# Designing a binder for an IS30-like helix-turn-helix domain

How do you grip a surface rich in arginine and lysine? These side chains offer charged tips for salt bridges and greasy stems for packing, but they are flexible and comfortable in water. That is the problem posed by our target, a transposase IS30-like HTH domain-containing protein from Actinomycetes.

Target: MPKTIPRGAHLHGLKEAAAVVGMTPQGFIKAGTPEPDVWINDTRGWTTETLHEWQRTRPRGRRTLTDELRARILAMHEEGRSIAETAAACQVSKSTVARVRADARA

Our starting point is a 91-residue minibinder: DLDDDDYSLVVVTYDDDNGTTLTIRFNKNGEPVEITWGDDDDSILVIYFKKDSNGNPYFLVVIDGPNDPYPPVYMYFTDIDKLLDFLKYLQ

Here is the predicted structure of the unmutated complex.
């Protein structure tokens, strides 16, 4: 579907675009950035609308974090195992391990 | 890299013994703007150095990554010592 860009729309470069979606530029690139609304020479530009739609629609939350998985992650924390070791053993991302540990602290 | 801006003048990277990396990015004035914890293939979290609407500094921690199927977790800290305690706890 062709994109329509309103006149006077603010265009975000890579750094601003990542900030709009709450990510680092590196994380934004690794997540597979949305298609830019425009290219100015070699510089990409995104509207806020495009960034927010991408943020709302990208694949997230497809796996249920079971009580058993949570308990295993926390048990490895008590054993002194690192986030990286735990992520590998439990076959989850490192940020998933971090969120489980953060939640348990509260 | 498809950088269109140079928002960092200096990037400092530290490898830890657990196979992850801390990367600190600084702005053109030498002020830290973000810390990324993770590696090339995955992420643990990012810390942003921010100011509220009154100009008061705070830290925004975002726990998210390209391989994480869950929504981002946002945590706010105004005390750097508490932020450091949290990071030590997570390791």
């Amino acid at each position: 579907m062709p994109k329509t860009i309103p006149r006077g729309a603010h265009l975000h470069g890579l750094k601003e675009a990542a900030a709009v979606v709450g990510m680092t530029p590196q994380g934004f690139i690794k997540a597979g950035t949305p298609e830019p609304d425009v290219w100015i020479n070699d510089t990409r530009g995104w509207t806020t609308e495009t960034l927010h739609e991408w943020q709302r629609t990208r694949p997230r939350g497809r796996r249920t974090l079971t009580d058993e998985l949570r308990a295993r992650i926390l048990a490895m924390h008590e054993e002194g195992r690192s986030i990286a070791e735990t992520a590998a053993a439990c076959q989850v991302s490192k940020s998933t391990v971090a969120r489980v540990r953060a939640d348990a602290r509260a | 890299d498809l950088d269109d801006d140079d928002y960092s003048l200096v990037v400092v990277t530290y490898d830890d013994d657990n196979g992850t990396t801390l990367t600190i990015r600084f702005n053109k004035n030498g002020e830290p703007v973000e810390i990324t914890w993770g590696d090339d293939d995955d992420s643990i979290l990012v810390i942003y150095f921010k100011k509220d609407s009154n100009g008061n500094p705070y830290f925004l921690v975002v726990i998210d990554g390209p391989n994480d199927p869950y929504p981002p977790v946002y945590m706010y800290f105004t005390d750097i010592d508490k932020l450091l305690d949290f990071l030590k706890y997570l390791q």

All structures and binding outcomes here are computed, not measured. Each round changes the baseline, the best design so far. Replacements are always in the binder, and the partners they touch belong to the target.

## Round 1: Y7→E + N18→Y + Y89→E

Is this combination a gain or a loss for binding?

Prediction: seemingly a large loss.

The variant has no reliable pose. In the baseline, loop residues Y7 and N18 touch the target's K15/P25 and S82, respectively, while helical Y89 rests against H77, R101 and R105. Glutamate suits those arginines in charge but lacks a broad ring, a possible cost that cannot be separated from the other replacements.

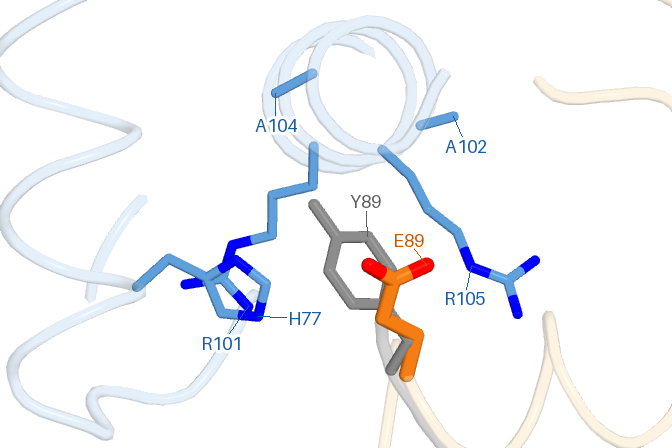
Y89→E overlaid on the earlier pose near H77, R101 and R105, with the old side chain gray, the new one orange and target residues blue. Only one of the repeated predictions is pictured each time, with dashes for its possible hydrogen bonds; the text follows the consensus of the predictions, so the two can differ.

## Round 2: D41→W + I44→F + P71→W

Do these replacements make the binder less sticky?

Prediction: yes, far less sticky.

No dependable complex emerges. Originally, strand residue I44 nestles against the target's I83 and K94, loop residue D41 grazes K30, and P71's backbone hydrogen-bonds to R99. Bulky aromatics may crowd the interface, and removing proline may loosen its loop.

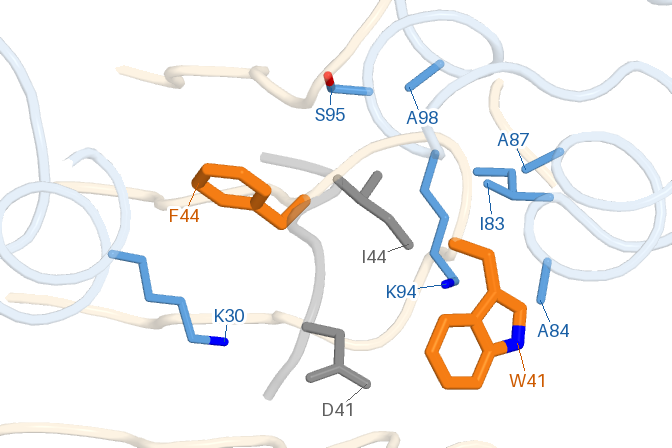
I44→F and D41→W overlaid on the earlier pose near target K30, I83 and K94.

## Round 3: D17→K + N18→D

Does this pair improve binding, or is it a liability?

Prediction: it improves binding.

In this loop, D17 has no lasting partner, whereas the longer K17 hydrogen-bonds to the backbone of target G80. D18 keeps N18's contact with S82 and adds packing and a hydrogen bond to A84's backbone. Backbone groups are natural partners here: carbonyls for lysine, amide NH groups for aspartate. Elsewhere, the binder gains contacts with R58 and G27 and gives up some with K30 and T24. Both replacements enter the baseline.

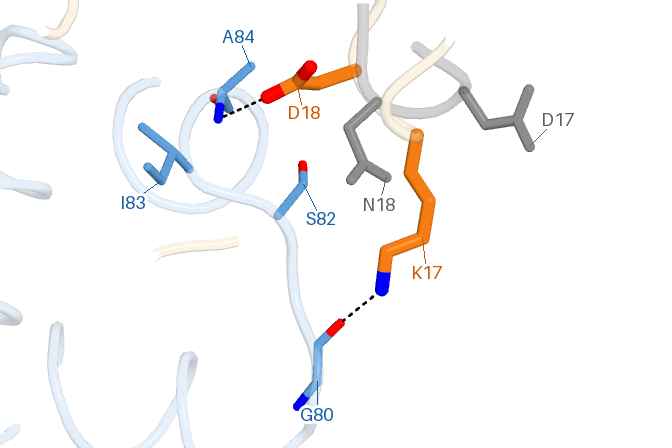
N18→D and D17→K near target G80, S82 and A84, with the old binder overlaid on the new pose.

## Round 4: Y7→V + D85→E

Is this a worse binder than the baseline?

Prediction: no, it binds about the same.

Loop position 7 now has no persistent contact as either tyrosine or valine, and helical position 85 only brushes target R105 with either acid. Binder D6 moves near the like-charged E16, at no evident cost. The baseline stays.

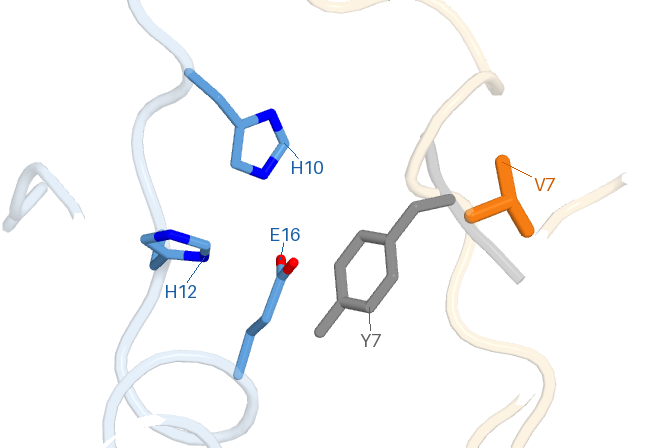
Y7→V with target H10, H12 and E16.

## Round 5: L2→R + D41→N

Should we expect a gain or a loss from this pair?

Prediction: seemingly neither; a wash.

Neither leucine nor arginine at position 2 holds on to the target. Loop residue D41 skims T24, and N41 skims K30. Charge probably matters little at such peripheral positions, and neither replacement is kept.

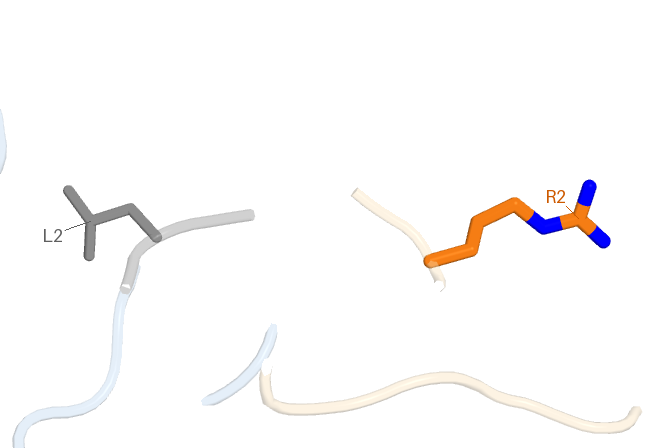
L2→R with the old binder overlaid on the new pose and no target residue close enough to draw.

## Round 6: D18→N + Y89→L

Does the binder lose stickiness with these replacements?

Prediction: yes, a great deal.

The pose becomes uncertain. Restoring N18 removes the charge from the residue that hydrogen-bonds to target A84. Leucine at 89 stays hydrophobic but lacks the flat face tyrosine presents to R101 and R105. Either could contribute.

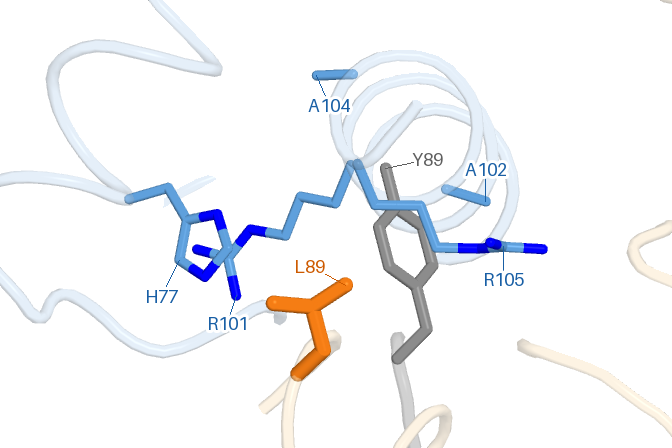
Y89→L with target H77, R101 and R105.

## Round 7: D1→Y + D68→G

Is this pair an improvement or a liability?

Prediction: it is a serious liability.

No convincing pose remains. D1 has no regular partner, but loop residue D68 hydrogen-bonds to target S95 and T96 and forms a salt bridge with R99. Glycine removes that carboxylate and adds flexibility, making it the likelier cause.

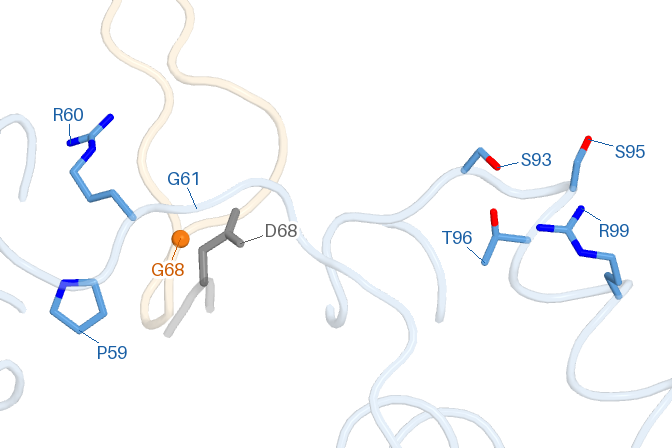
D68→G with target S95, T96 and R99.

## Round 8: D42→I + Y89→A

Does this variant bind worse than the baseline?

Prediction: yes, far worse.

Its placement on the target is unresolved. Strand residue D42 normally hydrogen-bonds to the backbone of target K94, which isoleucine's side chain cannot do. Alanine at 89 also strips away the ring, so the loss may have several sources.

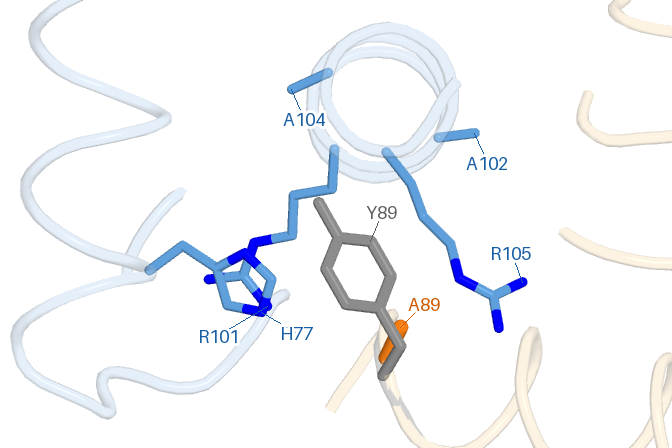
Y89→A overlaid on the earlier pose near target H77, R101 and R105.

## Round 9: D4→N + P66→E

Do these loop replacements bring a gain or a loss?

Prediction: seemingly a loss.

N4 drops D4's faint contact with target K15. E66 touches M23 and G27 just as proline does, but the pose shifts. Despite new polar contacts, including a D42 salt bridge to K94, the binder loses D64's bridge to R58 and T20's packing on K94. Proline's rigidity may help position the loop.

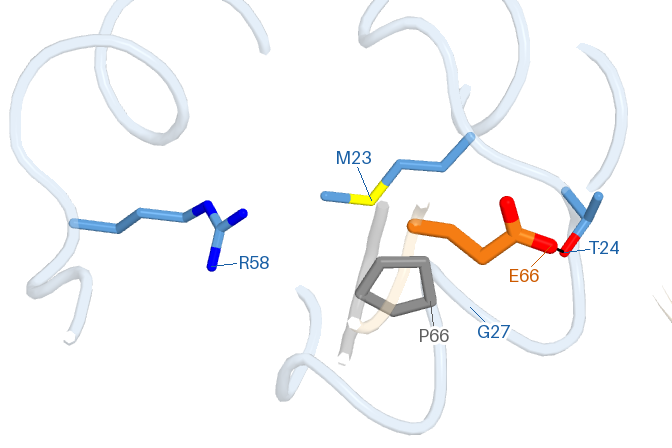
P66→E with target M23, G27 and R58.

## Round 10: Y7→E + D40→E + L90→V

Is the binder less sticky with this trio?

Prediction: yes, much less sticky.

E7 sits against target E16, bringing negative charges together. Loop residue E40 loses D40's backbone hydrogen bond to T24. Helical V90 retains leucine's contacts with R101 and A102, though with less bulk. Hydrogen bonds to A84 and K94 also disappear, so repulsion may be only part of the explanation.

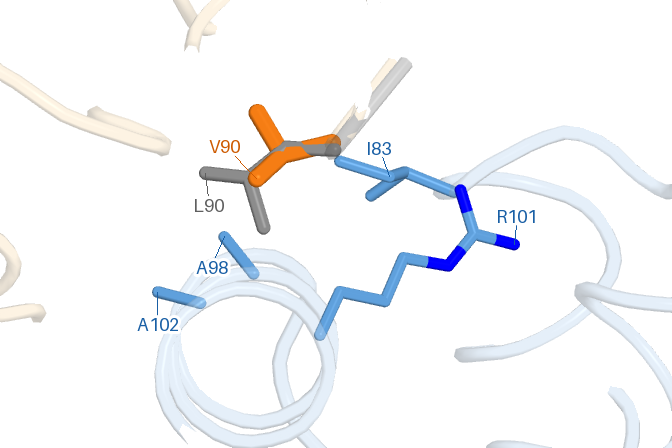
L90→V with target I83, A98, R101 and A102.

## Round 11: Y70→R + L90→K

Do these replacements help binding or hinder it?

Prediction: they hinder it severely.

The variant finds no trustworthy pose. In the baseline, loop residue Y70 lies against target R63, L65, T96 and R99, and L90 against R101 and A102. Both replacements put positive charge beside arginines, plausibly trading good packing for repulsion.

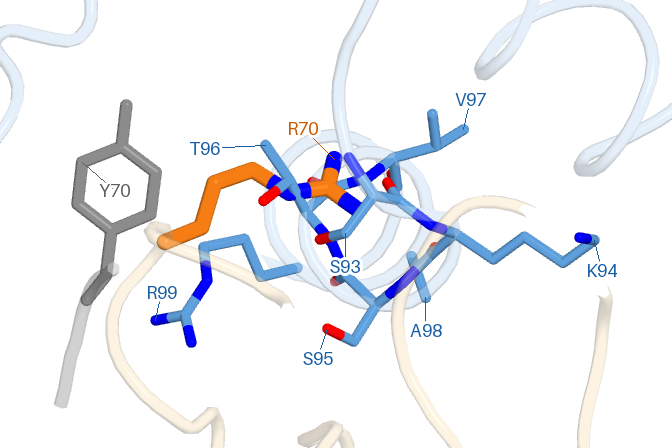
Y70→R overlaid on the earlier pose near target S95, T96 and R99.

## Round 12: D1→E + R25→K + E34→K

Does this set leave us with a worse binder?

Prediction: yes, it binds worse.

Strand residue R25 forms a salt bridge with target E16, and K25 does not, perhaps because lysine lacks arginine's reach and forked tip. On the neighboring strand, K34 loses E34's light touch on V20. Position 1 remains unengaged.

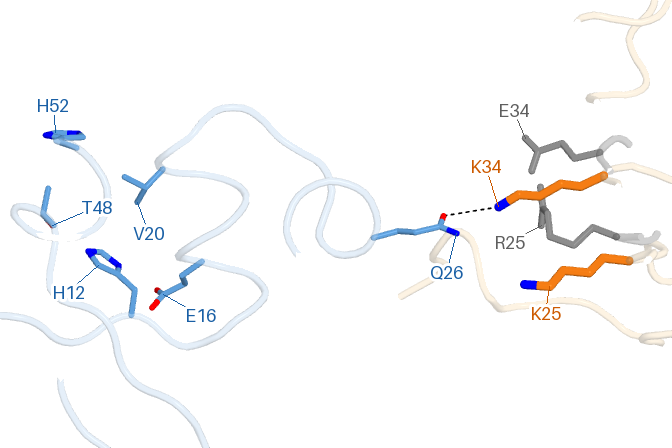
R25→K and E34→K with target E16, V20 and H52.

## Round 13: E34→Q + S43→T + N67→D

Is this trio a gain or a loss for binding?

Prediction: seemingly a large gain.

Where E34 only grazes target V20, Q34 packs against it and hydrogen-bonds to A19's backbone, using an amide donor that glutamate lacks. T43 preserves serine's hydrogen bond to G22 and pairs backbone to backbone with S95; threonine's branching generally suits strands. In the loop, N67's slight contact with S93 gives way to a D67 salt bridge with K30.

Their individual shares are unknown, and all three join the baseline.

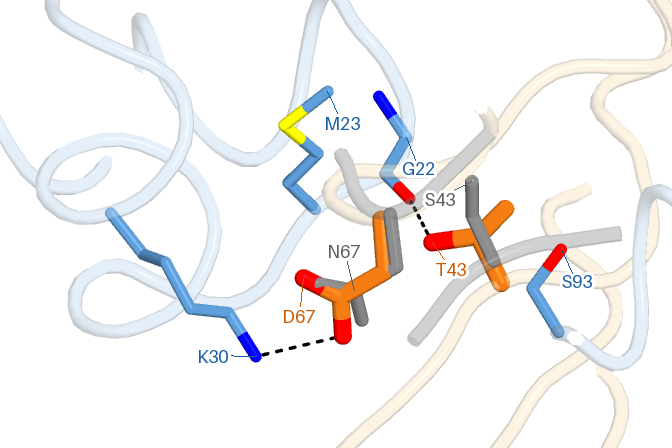
S43→T and N67→D with target G22, K30 and S93.

## Round 14: Q34→W + P71→D + Y89→A

Does stickiness fall with these replacements?

Prediction: yes, it falls sharply.

W34 touches target E16 and A19 but loses glutamine's hydrogen bond, and binder R25's bridge to E16 disappears. D71 keeps proline's backbone bond to R99. A89 retains its backbone bond to H77 and touches R105, but no longer engages R101. Lost packing and lost polar contacts probably add up.

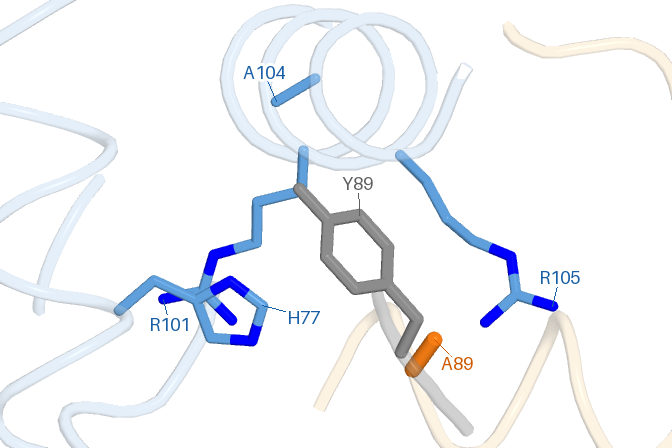
Y89→A with target H77, R101 and R105.

## Round 15: V62→Q + I63→Q

Are these glutamines an asset or a liability?

Prediction: they are a major liability.

Strand residue V62 only brushes target Q55, and Q62 has no stable contact. I63 fits against S95, A98 and R99. Q63 still touches R99 and hydrogen-bonds to A98's backbone, but packs less widely, and the pose shifts. This patch appears to prefer a branched hydrocarbon.

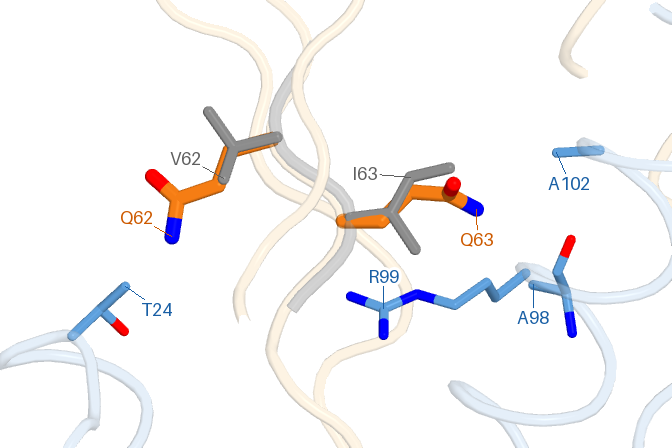
I63→Q and V62→Q near target A98, R99 and A102, with the old binder overlaid on the new pose.

## Round 16: T43→L + I44→W + Y70→D

Is binding worse here than in the baseline?

Prediction: yes, much worse.

L43 touches target T24 but loses threonine's hydrogen bonds to G22 and S95. W44 extends isoleucine's packing to S95 and A98. D70 forms a salt bridge with R99 but abandons R60, R63, L65 and T96. The new contacts apparently cannot repay the lost ones.

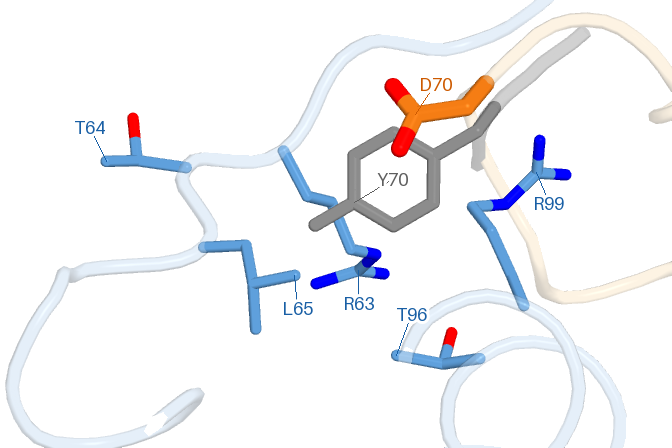
Y70→D with target R63, L65, T96 and R99.

## Round 17: P66→D + Y70→S

Does binding gain or lose from this pair?

Prediction: seemingly it loses heavily.

D66 trades proline's packing on target M23 and G27 for backbone hydrogen bonds to G61 and S95. S70 barely reaches R99, leaving tyrosine's other partners behind. The loop probably suffers from losing both rigidity and aromatic surface.

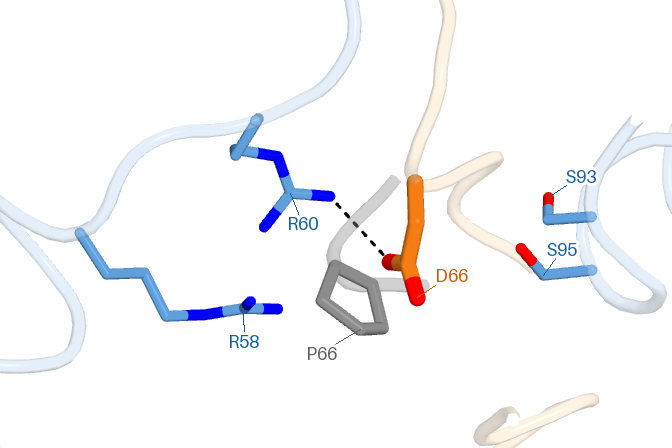
P66→D near target R58, R60 and S95, with the old binder overlaid on the new pose.

## Round 18: D42→S + Y89→L

Do these replacements make the binder less sticky?

Prediction: yes, less sticky.

S42 still touches and hydrogen-bonds to target K94, though no longer to its backbone. L89 keeps the backbone bond to H77 and packing on R105 but loses R101, and binder T20 leaves K94. This fits a preference for tyrosine at 89, although that position never changes alone.

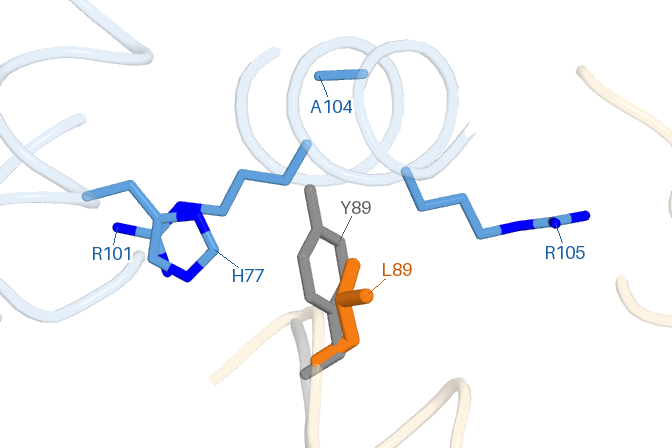
Y89→L with target H77, R101 and R105.

## What this target wants

The best design comes from round 13 and carries D17→K + N18→D + E34→Q + S43→T + N67→D. It has a confidently modelled interface and is predicted to bind far better than the start.

Final sequence: DLDDDDYSLVVVTYDDKDGTTLTIRFNKNGEPVQITWGDDDDTILVIYFKKDSNGNPYFLVVIDGPDDPYPPVYMYFTDIDKLLDFLKYLQ

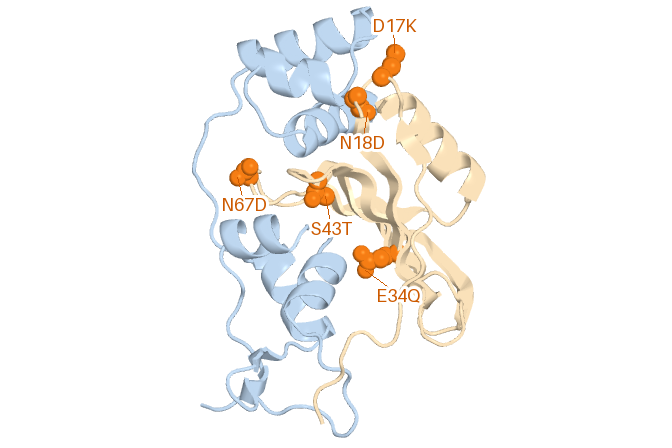
The final complex, with the target pale blue, the binder pale orange and side chains that differ from the start as orange spheres.

Because replacements come in groups, preferences at single positions are inferences. The predictions favor aromatic packing against the target's arginines, with binder Y70 near R63 and R99 and Y89 near R101 and R105. They also favor branched hydrophobic residues: I44 against I83 and K94, I63 against A98, and L90 against A102. Binder P66 appears to help hold its loop in place.

Around that packing, they favor well-placed polar groups. Binder K17, D18, Q34, D42 and T43 hydrogen-bond to the target's backbone, and D68 engages S95 and T96. Binder D67 pairs with target K30, and binder R25 with target E16.

The predictions argue against positive charge at binder positions 70 and 90, an acid beside target E16, oversized rings at 44, and trading broad packing for a salt bridge. Even on this basic surface, they favor acids that add to the packing over acids that displace it.